The target is a GCN5-like N-acetyltransferase from Bacillales.

Target sequence: MEIVLIRLKELSEVNKFYSYIASDLRKKGIDQWVRYYPNHFIVKEDLKRETLFGIKKTNKLVGAIVLDTNQSKKYIEIQWEDFGGSPIVIHRLAVDPLHQGKGYGKKLLQFAEEYAWDRGHTSIRFDVYSENHRAIAMSEKFGYQEKGEIRYLFRKASYKCFEKLF

Starting minibinder: SYREEYKAFLKKVYRDYKKTTDPQERGELRAVIYLFLFLLKNNLPYSKEAEEEGIEKIEERVKNGDDSDDFLLDF

Modelled complex:
């Protein structure tokens, strides 16, 4: 199984992928992703910057992850352990609901750790919607430690901030 | 052009905003509208940097108690 850089020409497929996942989360009562987030402009930026990676099965996107050095300005509120280092940030990690339970989330996290290590990064950071209990459990299972909480406008619950040092 | 794409997107979001009664969803839609109006007003194509600047402006409005729909009159 290979995780590949997703190209800008695939924008339509990626938009459909995230829209489907946002709809699935909403059906489960998890308002982490909404009608216009992620939107195709956000996804287009990820693709243009060459920061979106994915797993394909039978030529169809089944999992995705975005990796860059952009930190939310709210991350300044968190006392991170990686002092003076070079963190990388995970954004918009998702697995197609029809392909969950097959280890794709683990493979995406392992890819992120290898990607970060190979480029001299010292830690990984991300935030998880506090009502997304499955994502929180996965984060803890794979050695990420909660460092605090932040809030984004127009979401009912907070986001838990996680970090793993190398 | 990106400006025409943003205007078309805004019309769609505004249509949904007018139909939506859930207060949280209305707030989410308002935030999207504010951001793209900010981009159009400042002649900025979308980027992570432009998004963060627009979000700061949205947060300033909310902090100052400005949660009116007056932004629709500026469009």
């Amino acid at each position: 199984m290979e995780i590949v850089l997703i190209r800008l020409k695939e924008l339509s497929e990626v938009n459909k992928f995230y829209s489907y996942i946002a709809s699935d989360l909403r059906k489960k009562g998890i308002d982490q992703w909404v009608r216009y987030y992620p939107n195709h402009f956000i996804v287009k930026e990820d693709l243009k910057r060459e920061t979106l990676f994915g797993i394909k099965k039978t030529n169809k996107l089944v999992g995705a992850i975005v990796l860059d050095t952009n930190q939310s300005k709210k991350y300044i509120e968190i006392q991170w352990e990686d002092f003076g280092g070079s963190p990388i940030v995970i954004h918009r990690l998702a697995v197609d609901p029809l392909h969950q339970g097959k280890g794709y989330g683990k493979k995406l996290l392992q890819f992120a750790e290898e990607y970060a290590w190979d480029r001299g990064h010292t830690s990984i950071r991300f935030d998880v919607y506090s009502e997304n209990h499955r994502a929180i459990a996965m984060s803890e299972k794979f050695g990420y430690q909660e460092k605090g909480e932040i809030r984004y406008l127009f979401r009912k619950a907070s986001y838990k901030c996680f970090e793993k040092l190398f | 052009s990106y400006r025409e794409e943003y205007k078309a997107f805004l019309k769609k979001v505004y249509r949904d905003y007018k139909k939506t009664t859930d207060p949280q969803e209305r707030g989410e839609l308002r935030a999207v509208i504010y951001l793209f109006l900010f981009l159009l007003k400042n002649n900025l194509p979308y980027s992570k940097e432009a998004e963060e600047e627009g979000i700061e402006k949205i947060e300033e409005r909310v902090k100052n108690g400005d949660d009116s729909d007056d932004f629709l009159l500026d469009f």

Every structure and binding outcome described here is a computational prediction, not a measurement.

## Mutant 1: positions 52 and 59

Predicted effect on affinity of E to W at position 52 and E to T at position 59: detrimental. In the starting binder's third helix, E52 rests against target K73, while E59 forms a salt bridge with target K74 and touches L153. The mutant cannot be placed reliably on the target. Removing acids beside lysines plausibly costs attraction, though neither substitution is tested alone. The starting design remains the running best.

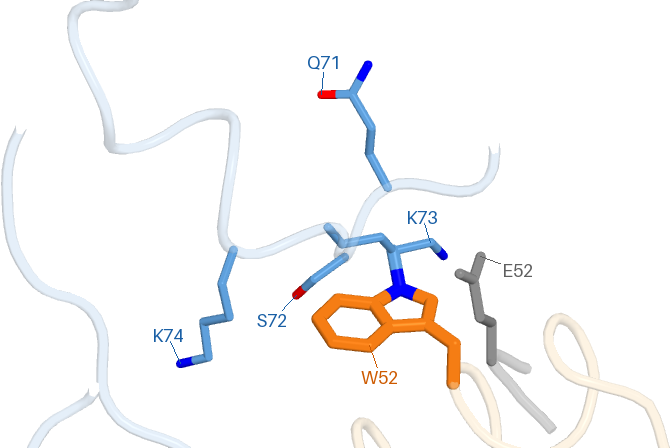
E to W at position 52 near target K73 and K74, with the old side chain gray, the new one orange and target residues blue. These views use one predicted model apiece and draw its polar contacts as dashes; some don't hold up in repeat predictions, and the text doesn't count them.

## Mutant 2: positions 5 and 46

Compared with the running best, the binder carrying E to N at position 5 and Y to F at position 46 shows a predicted loss of affinity. Binder E5, in the first helix, and Y46, in a loop, both lie against target F41; Y46 also reaches target I42 and E45. The mutant's binding geometry is too uncertain to show what is lost.

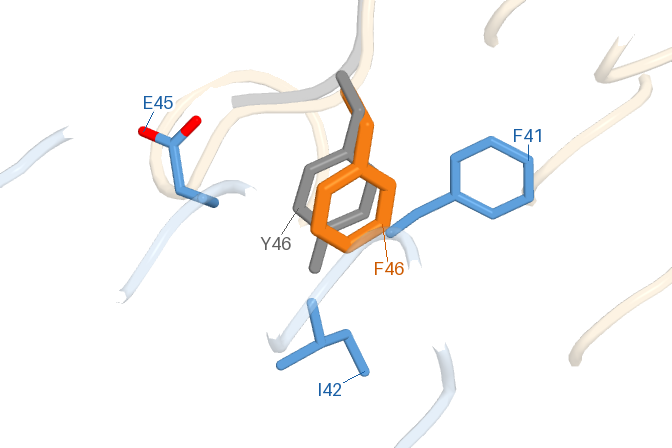
Y to F at position 46, overlaid on the earlier pose, with target F41, I42 and E45.

## Mutant 3: positions 28 and 56

It seems that E to R at position 28 and E to N at position 56 are together inconsequential for predicted binding. In the binder's second helix, R28 replaces a like-charge encounter with target D31 by a salt bridge, but sits near the positive target R155. Binder N56 meanwhile gives up the salt bridge to target K73. Gains and losses may cancel, and neither substitution is kept.

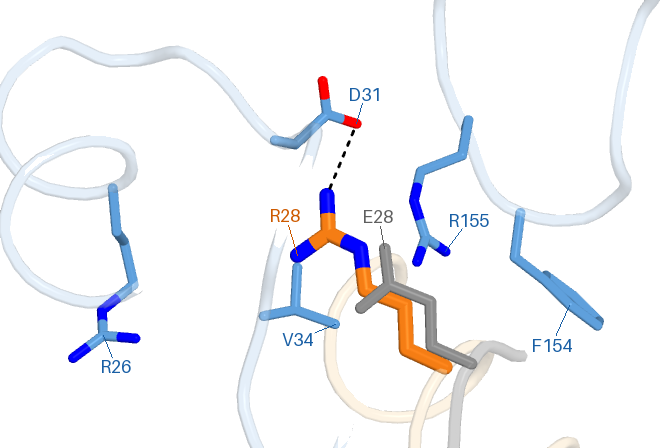
E to R at position 28, with target D31, V34, F154 and R155.

## Mutant 4: position 59

E to D at position 59 is expected to leave binding as is. The shorter acid still pairs with target K74 and touches L153, suggesting that this site tolerates a change in reach when the charge is preserved. The running best keeps E59.

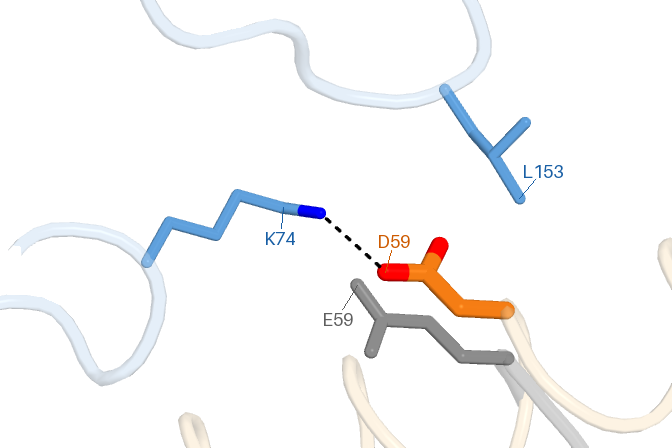
E to D at position 59, with target K74 and L153.

## Mutant 5: positions 5 and 62

After E to I at position 5 and V to A at position 62, the binder is predicted to bind more loosely. Beforehand, binder E5 contacts target F41, and V62, in the third helix, contacts target L153. Alanine may be too short to do likewise, but without a dependable model of the complex the cause stays open. Both substitutions are dropped.

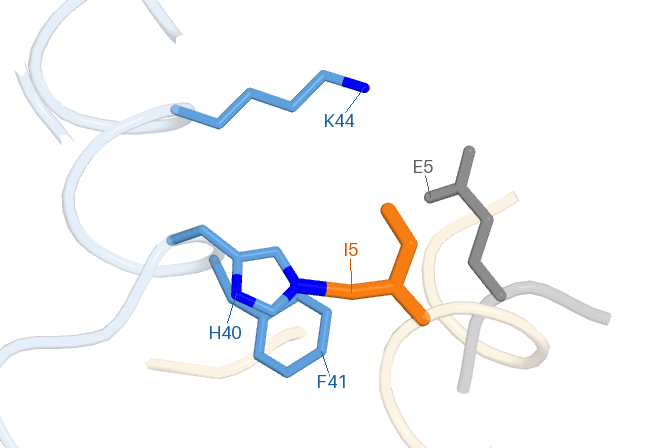
E to I at position 5, with target H40, F41 and K44.

## Mutant 6: positions 24 and 28

Predicted effect on affinity of Q to M at position 24 and E to S at position 28: beneficial. In the second helix, binder Q24 hydrogen-bonds to target D31 and the F154 backbone; M24 instead packs against F154, keeping contact with target K156. Binder S28 only grazes the target but removes a negative charge beside D31. Nonpolar packing, relief of repulsion or both may explain the gain. Both substitutions carry forward.

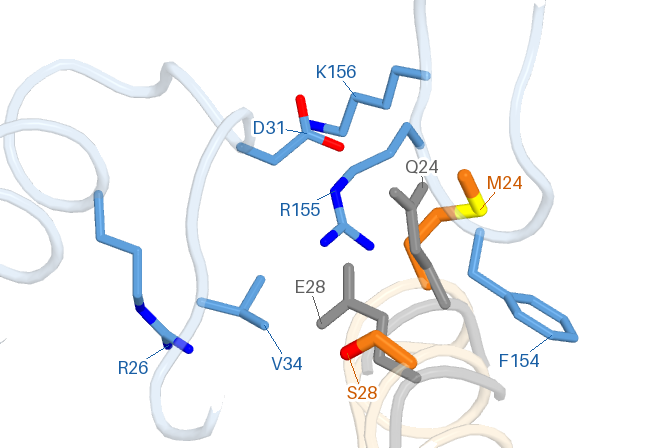
Q to M at position 24 and E to S at position 28, with target D31, V34, F154 and K156.

## Mutant 7: position 48

Compared with the running best, the binder carrying K to Y at position 48 shows a computed gain in affinity. In the third helix, binder K48 forms salt bridges with target D46 and D68 but lies near the positive R92. Tyrosine hydrogen-bonds to the side chain and backbone of target D46 and lies against E45, R49 and N70. A neutral, polar ring probably suits this patch of mixed charges better. Y48 is kept.

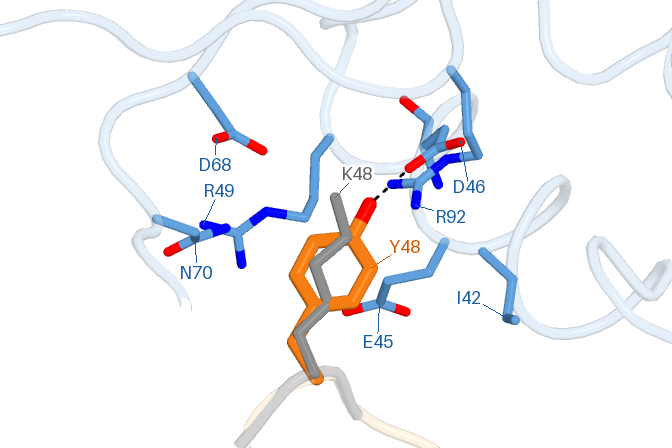
K to Y at position 48, with target E45, D46, R49, N70 and R92.

## Mutant 8: positions 6 and 28

In the model, Y to L at position 6 and S to M at position 28 seem unfavorable to binding when placed in the running best. Binder L6, in the first helix, still meets target F41, and M28 meets target V34 and F154 as serine does. These contacts do not explain the loss, and the pair is discarded.

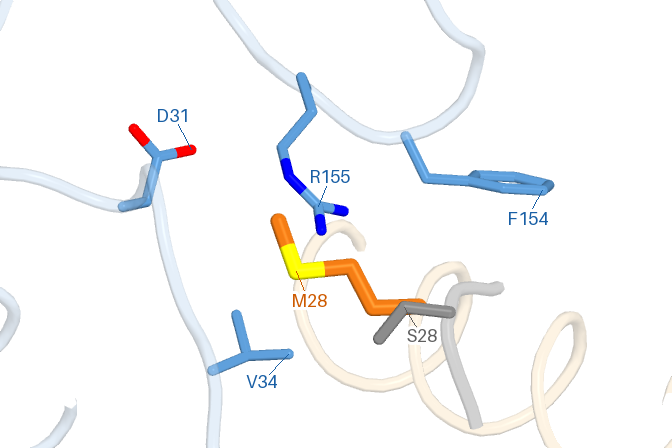
S to M at position 28, with target D31, V34 and F154.

## Mutant 9: positions 6 and 36

Y to M at position 6 and F to Y at position 36 are expected to improve binding. Both positions stay against target F41, and the new hydroxyl of binder Y36, in the second helix, hydrogen-bonds to target N39. Binder Y2 also gains contact with target F41, and I58 with target F154, which binder A31 now scarcely reaches. Adding a hydrogen bond while preserving ring packing may help, but the credit belongs to the pair, and both are kept.

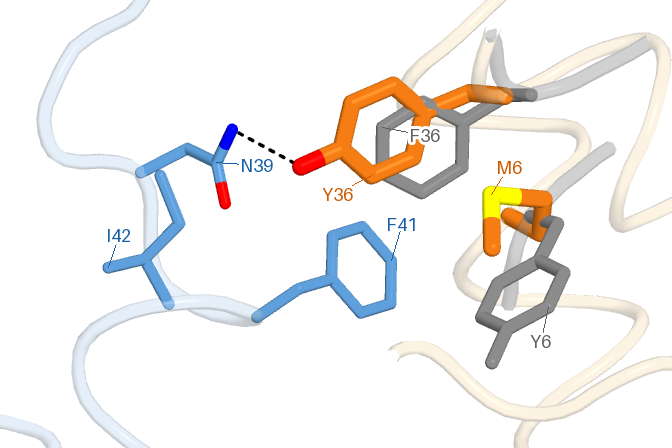
Y to M at position 6 and F to Y at position 36, with target N39, F41 and I42.

## Mutant 10: position 49

After E to D at position 49, the modelled binder likely binds as before. Binder E49, in the third helix, only brushes target R49, and the shorter aspartate makes no lasting contact. There is apparently little direct interaction to lose. E49 stays.

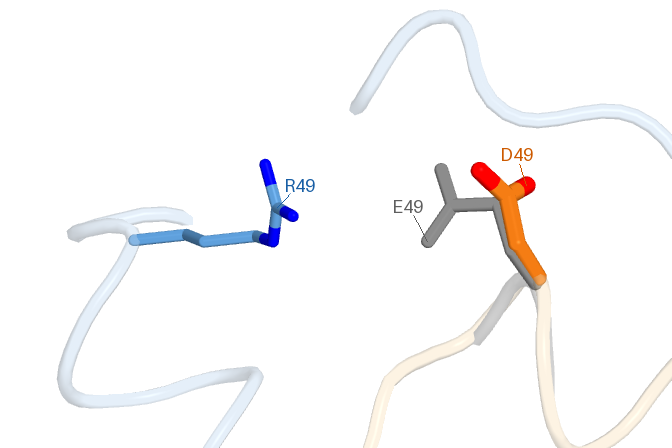
E to D at position 49, with target R49.

## Mutant 11: position 24

Effect on affinity of M to L at position 24: none expected. Leucine covers target F154 as methionine does, and also touches K156. Either nonpolar side chain seems adequate beside this aromatic ring, and the running best retains M24.

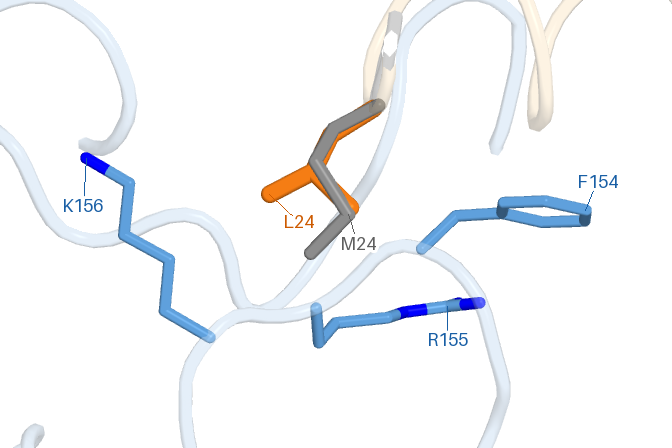
M to L at position 24, with target F154, R155 and K156.

## Mutant 12: positions 24 and 36

Against the running best, the binder carrying M to R at position 24 and Y to F at position 36 shows a predicted loss of affinity. Binder R24 keeps contact with target F154 and hydrogen-bonds to the R155 backbone, but brings positive charge toward R155 and K156. Binder F36 loses the hydrogen bond to target N39, and binder E25 its salt bridge to target R35. Either substitution could be responsible; neither is kept.

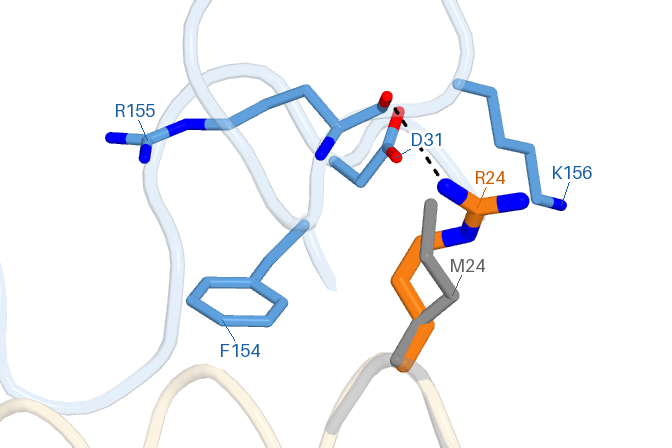
M to R at position 24, with target D31, F154, R155 and K156.

## Mutant 13: positions 9 and 48

It seems that F to W at position 9 and Y to D at position 48 are strongly unfavorable to predicted binding. Binder F9, in the first helix, normally nestles against target Y36, N39 and F41, where tryptophan may be too bulky. Binder D48 would replace a hydrogen-bonding ring with an acid near target E45 and D46. Both explanations are tentative, since no trustworthy binding arrangement emerges. The running best stands.

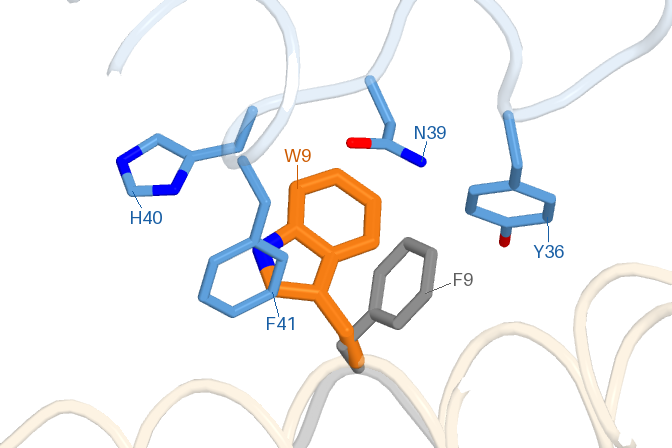
F to W at position 9, with target Y36, N39, H40 and F41.

## Mutant 14: position 25

E to Q at position 25 is expected to leave binding unchanged. Binder E25, in the second helix, forms a salt bridge with target R35, whereas glutamine finds no stable partner. The bridge appears dispensable, perhaps because binder D16 also pairs with R35. The substitution is not adopted.

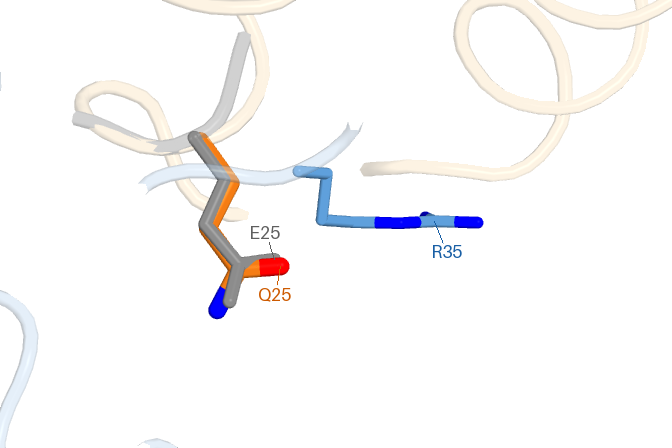
E to Q at position 25, with target R35.

## Mutant 15: position 49

After E to L at position 49, the binder is predicted to bind much more loosely. Leucine loses the faint contact with target R49, but so does aspartate in mutant 10, without penalty. The damage may be indirect: neighboring binder Y48 loses its contact with target E45 and its hydrogen bond to the D46 backbone. E49 is retained.

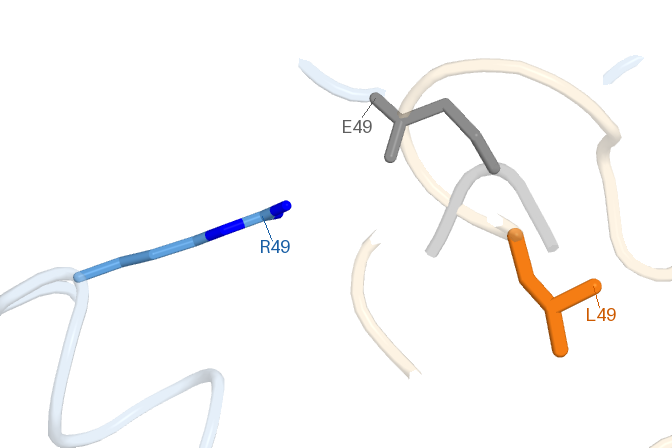
E to L at position 49, with target R49.

## Mutant 16: position 31

Predicted effect on affinity of A to I at position 31: beneficial. From the second helix, alanine hardly reaches target F154, while the larger isoleucine packs against it, plausibly filling a nonpolar gap. Contacts shift elsewhere too: binder Y48 gains target Q71 and a hydrogen bond to the S72 backbone, while binder S28 leaves target F154. I31 joins the running best.

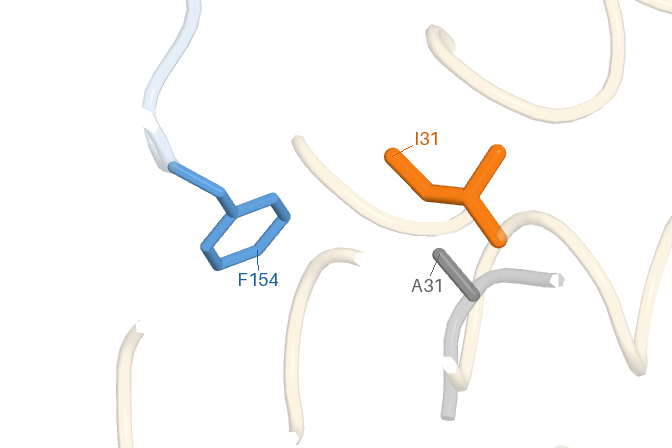
A to I at position 31, with target F154.

## Mutant 17: positions 46 and 48

Compared with the running best, the binder carrying Y to F at position 46 and Y to K at position 48 shows a large computed loss of affinity. Binder F46 keeps the same partners as tyrosine. Binder K48 regains a salt bridge with target D46, but abandons Q71, S72 and H91 and again approaches R92. This and mutant 7 implicate the lysine, although F46 may contribute. Both are dropped.

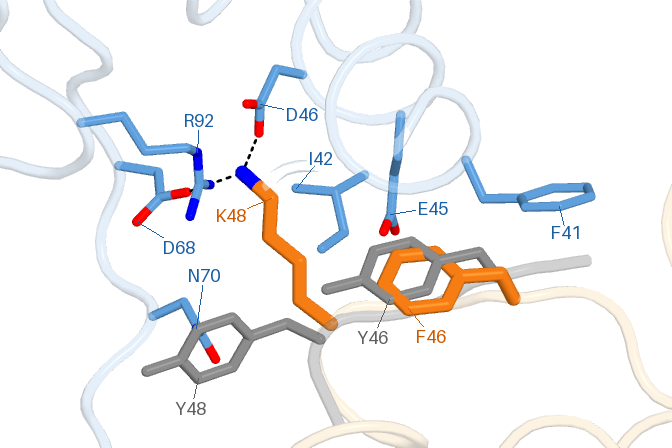
Y to F at position 46 and Y to K at position 48, with target F41, E45, D46 and R92.

## Mutant 18: position 46

It seems that Y to V at position 46, placed in the running best, is unfavorable to modelled binding. Valine still touches target F41 and I42 but no longer E45, suggesting that it is too small to span this stretch of helix. Binder Y2 also loses contact with target K44. Y46 stays.

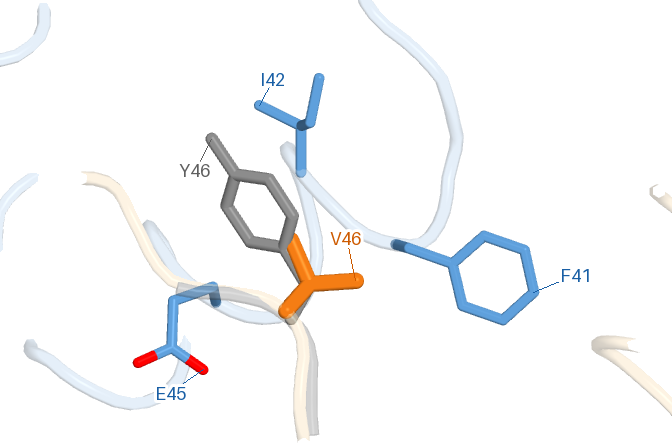
Y to V at position 46, with target F41, I42 and E45.

## What this target wants from a binder

The overall best is mutant 16, predicted to bind far better than the starting design, with a confidently modelled interface. Its new residues are M6, M24, S28, I31, Y36 and Y48.

Final sequence: SYREEMKAFLKKVYRDYKKTTDPMERGSLRIVIYLYLFLLKNNLPYSYEAEEEGIEKIEERVKNGDDSDDFLLDF

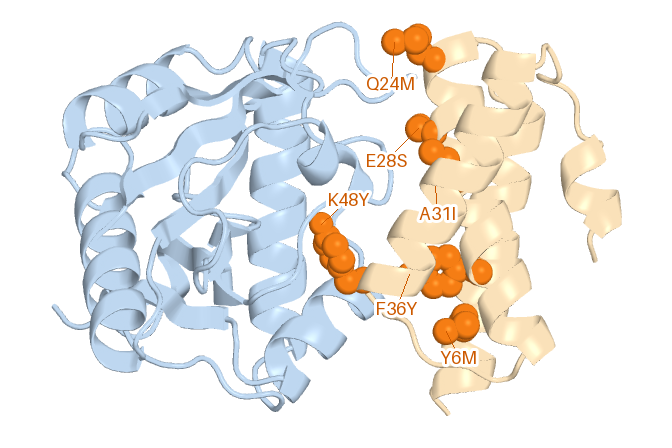
The final complex, with the target pale blue, the binder pale orange and side chains that differ from the start as orange spheres.

The predictions favor nonpolar and aromatic side chains around the target's interface rings. Binder Y2, M6, F9, Y36 and Y46 surround target F41, with the hydroxyl of binder Y36 reaching target N39. Binder F9, V13 and L29 cover target Y36. Binder M24 (or leucine), I31, I58 and V62 gather on target F154.

They also favor tyrosine at binder position 48, a small neutral residue at 28 alongside M24, and acids facing target bases: D16 for R35, E53 and E56 for K73, and either acid at 59 for K74.

The predictions argue against lysine at binder position 48, valine at 46 and leucine at 49, where an acid is preferred despite making little contact. Less certainly, because they are tested only in pairs, they disfavor tryptophan at 9, arginine at 24, aspartate at 48 and removing the acids at 52 and 59.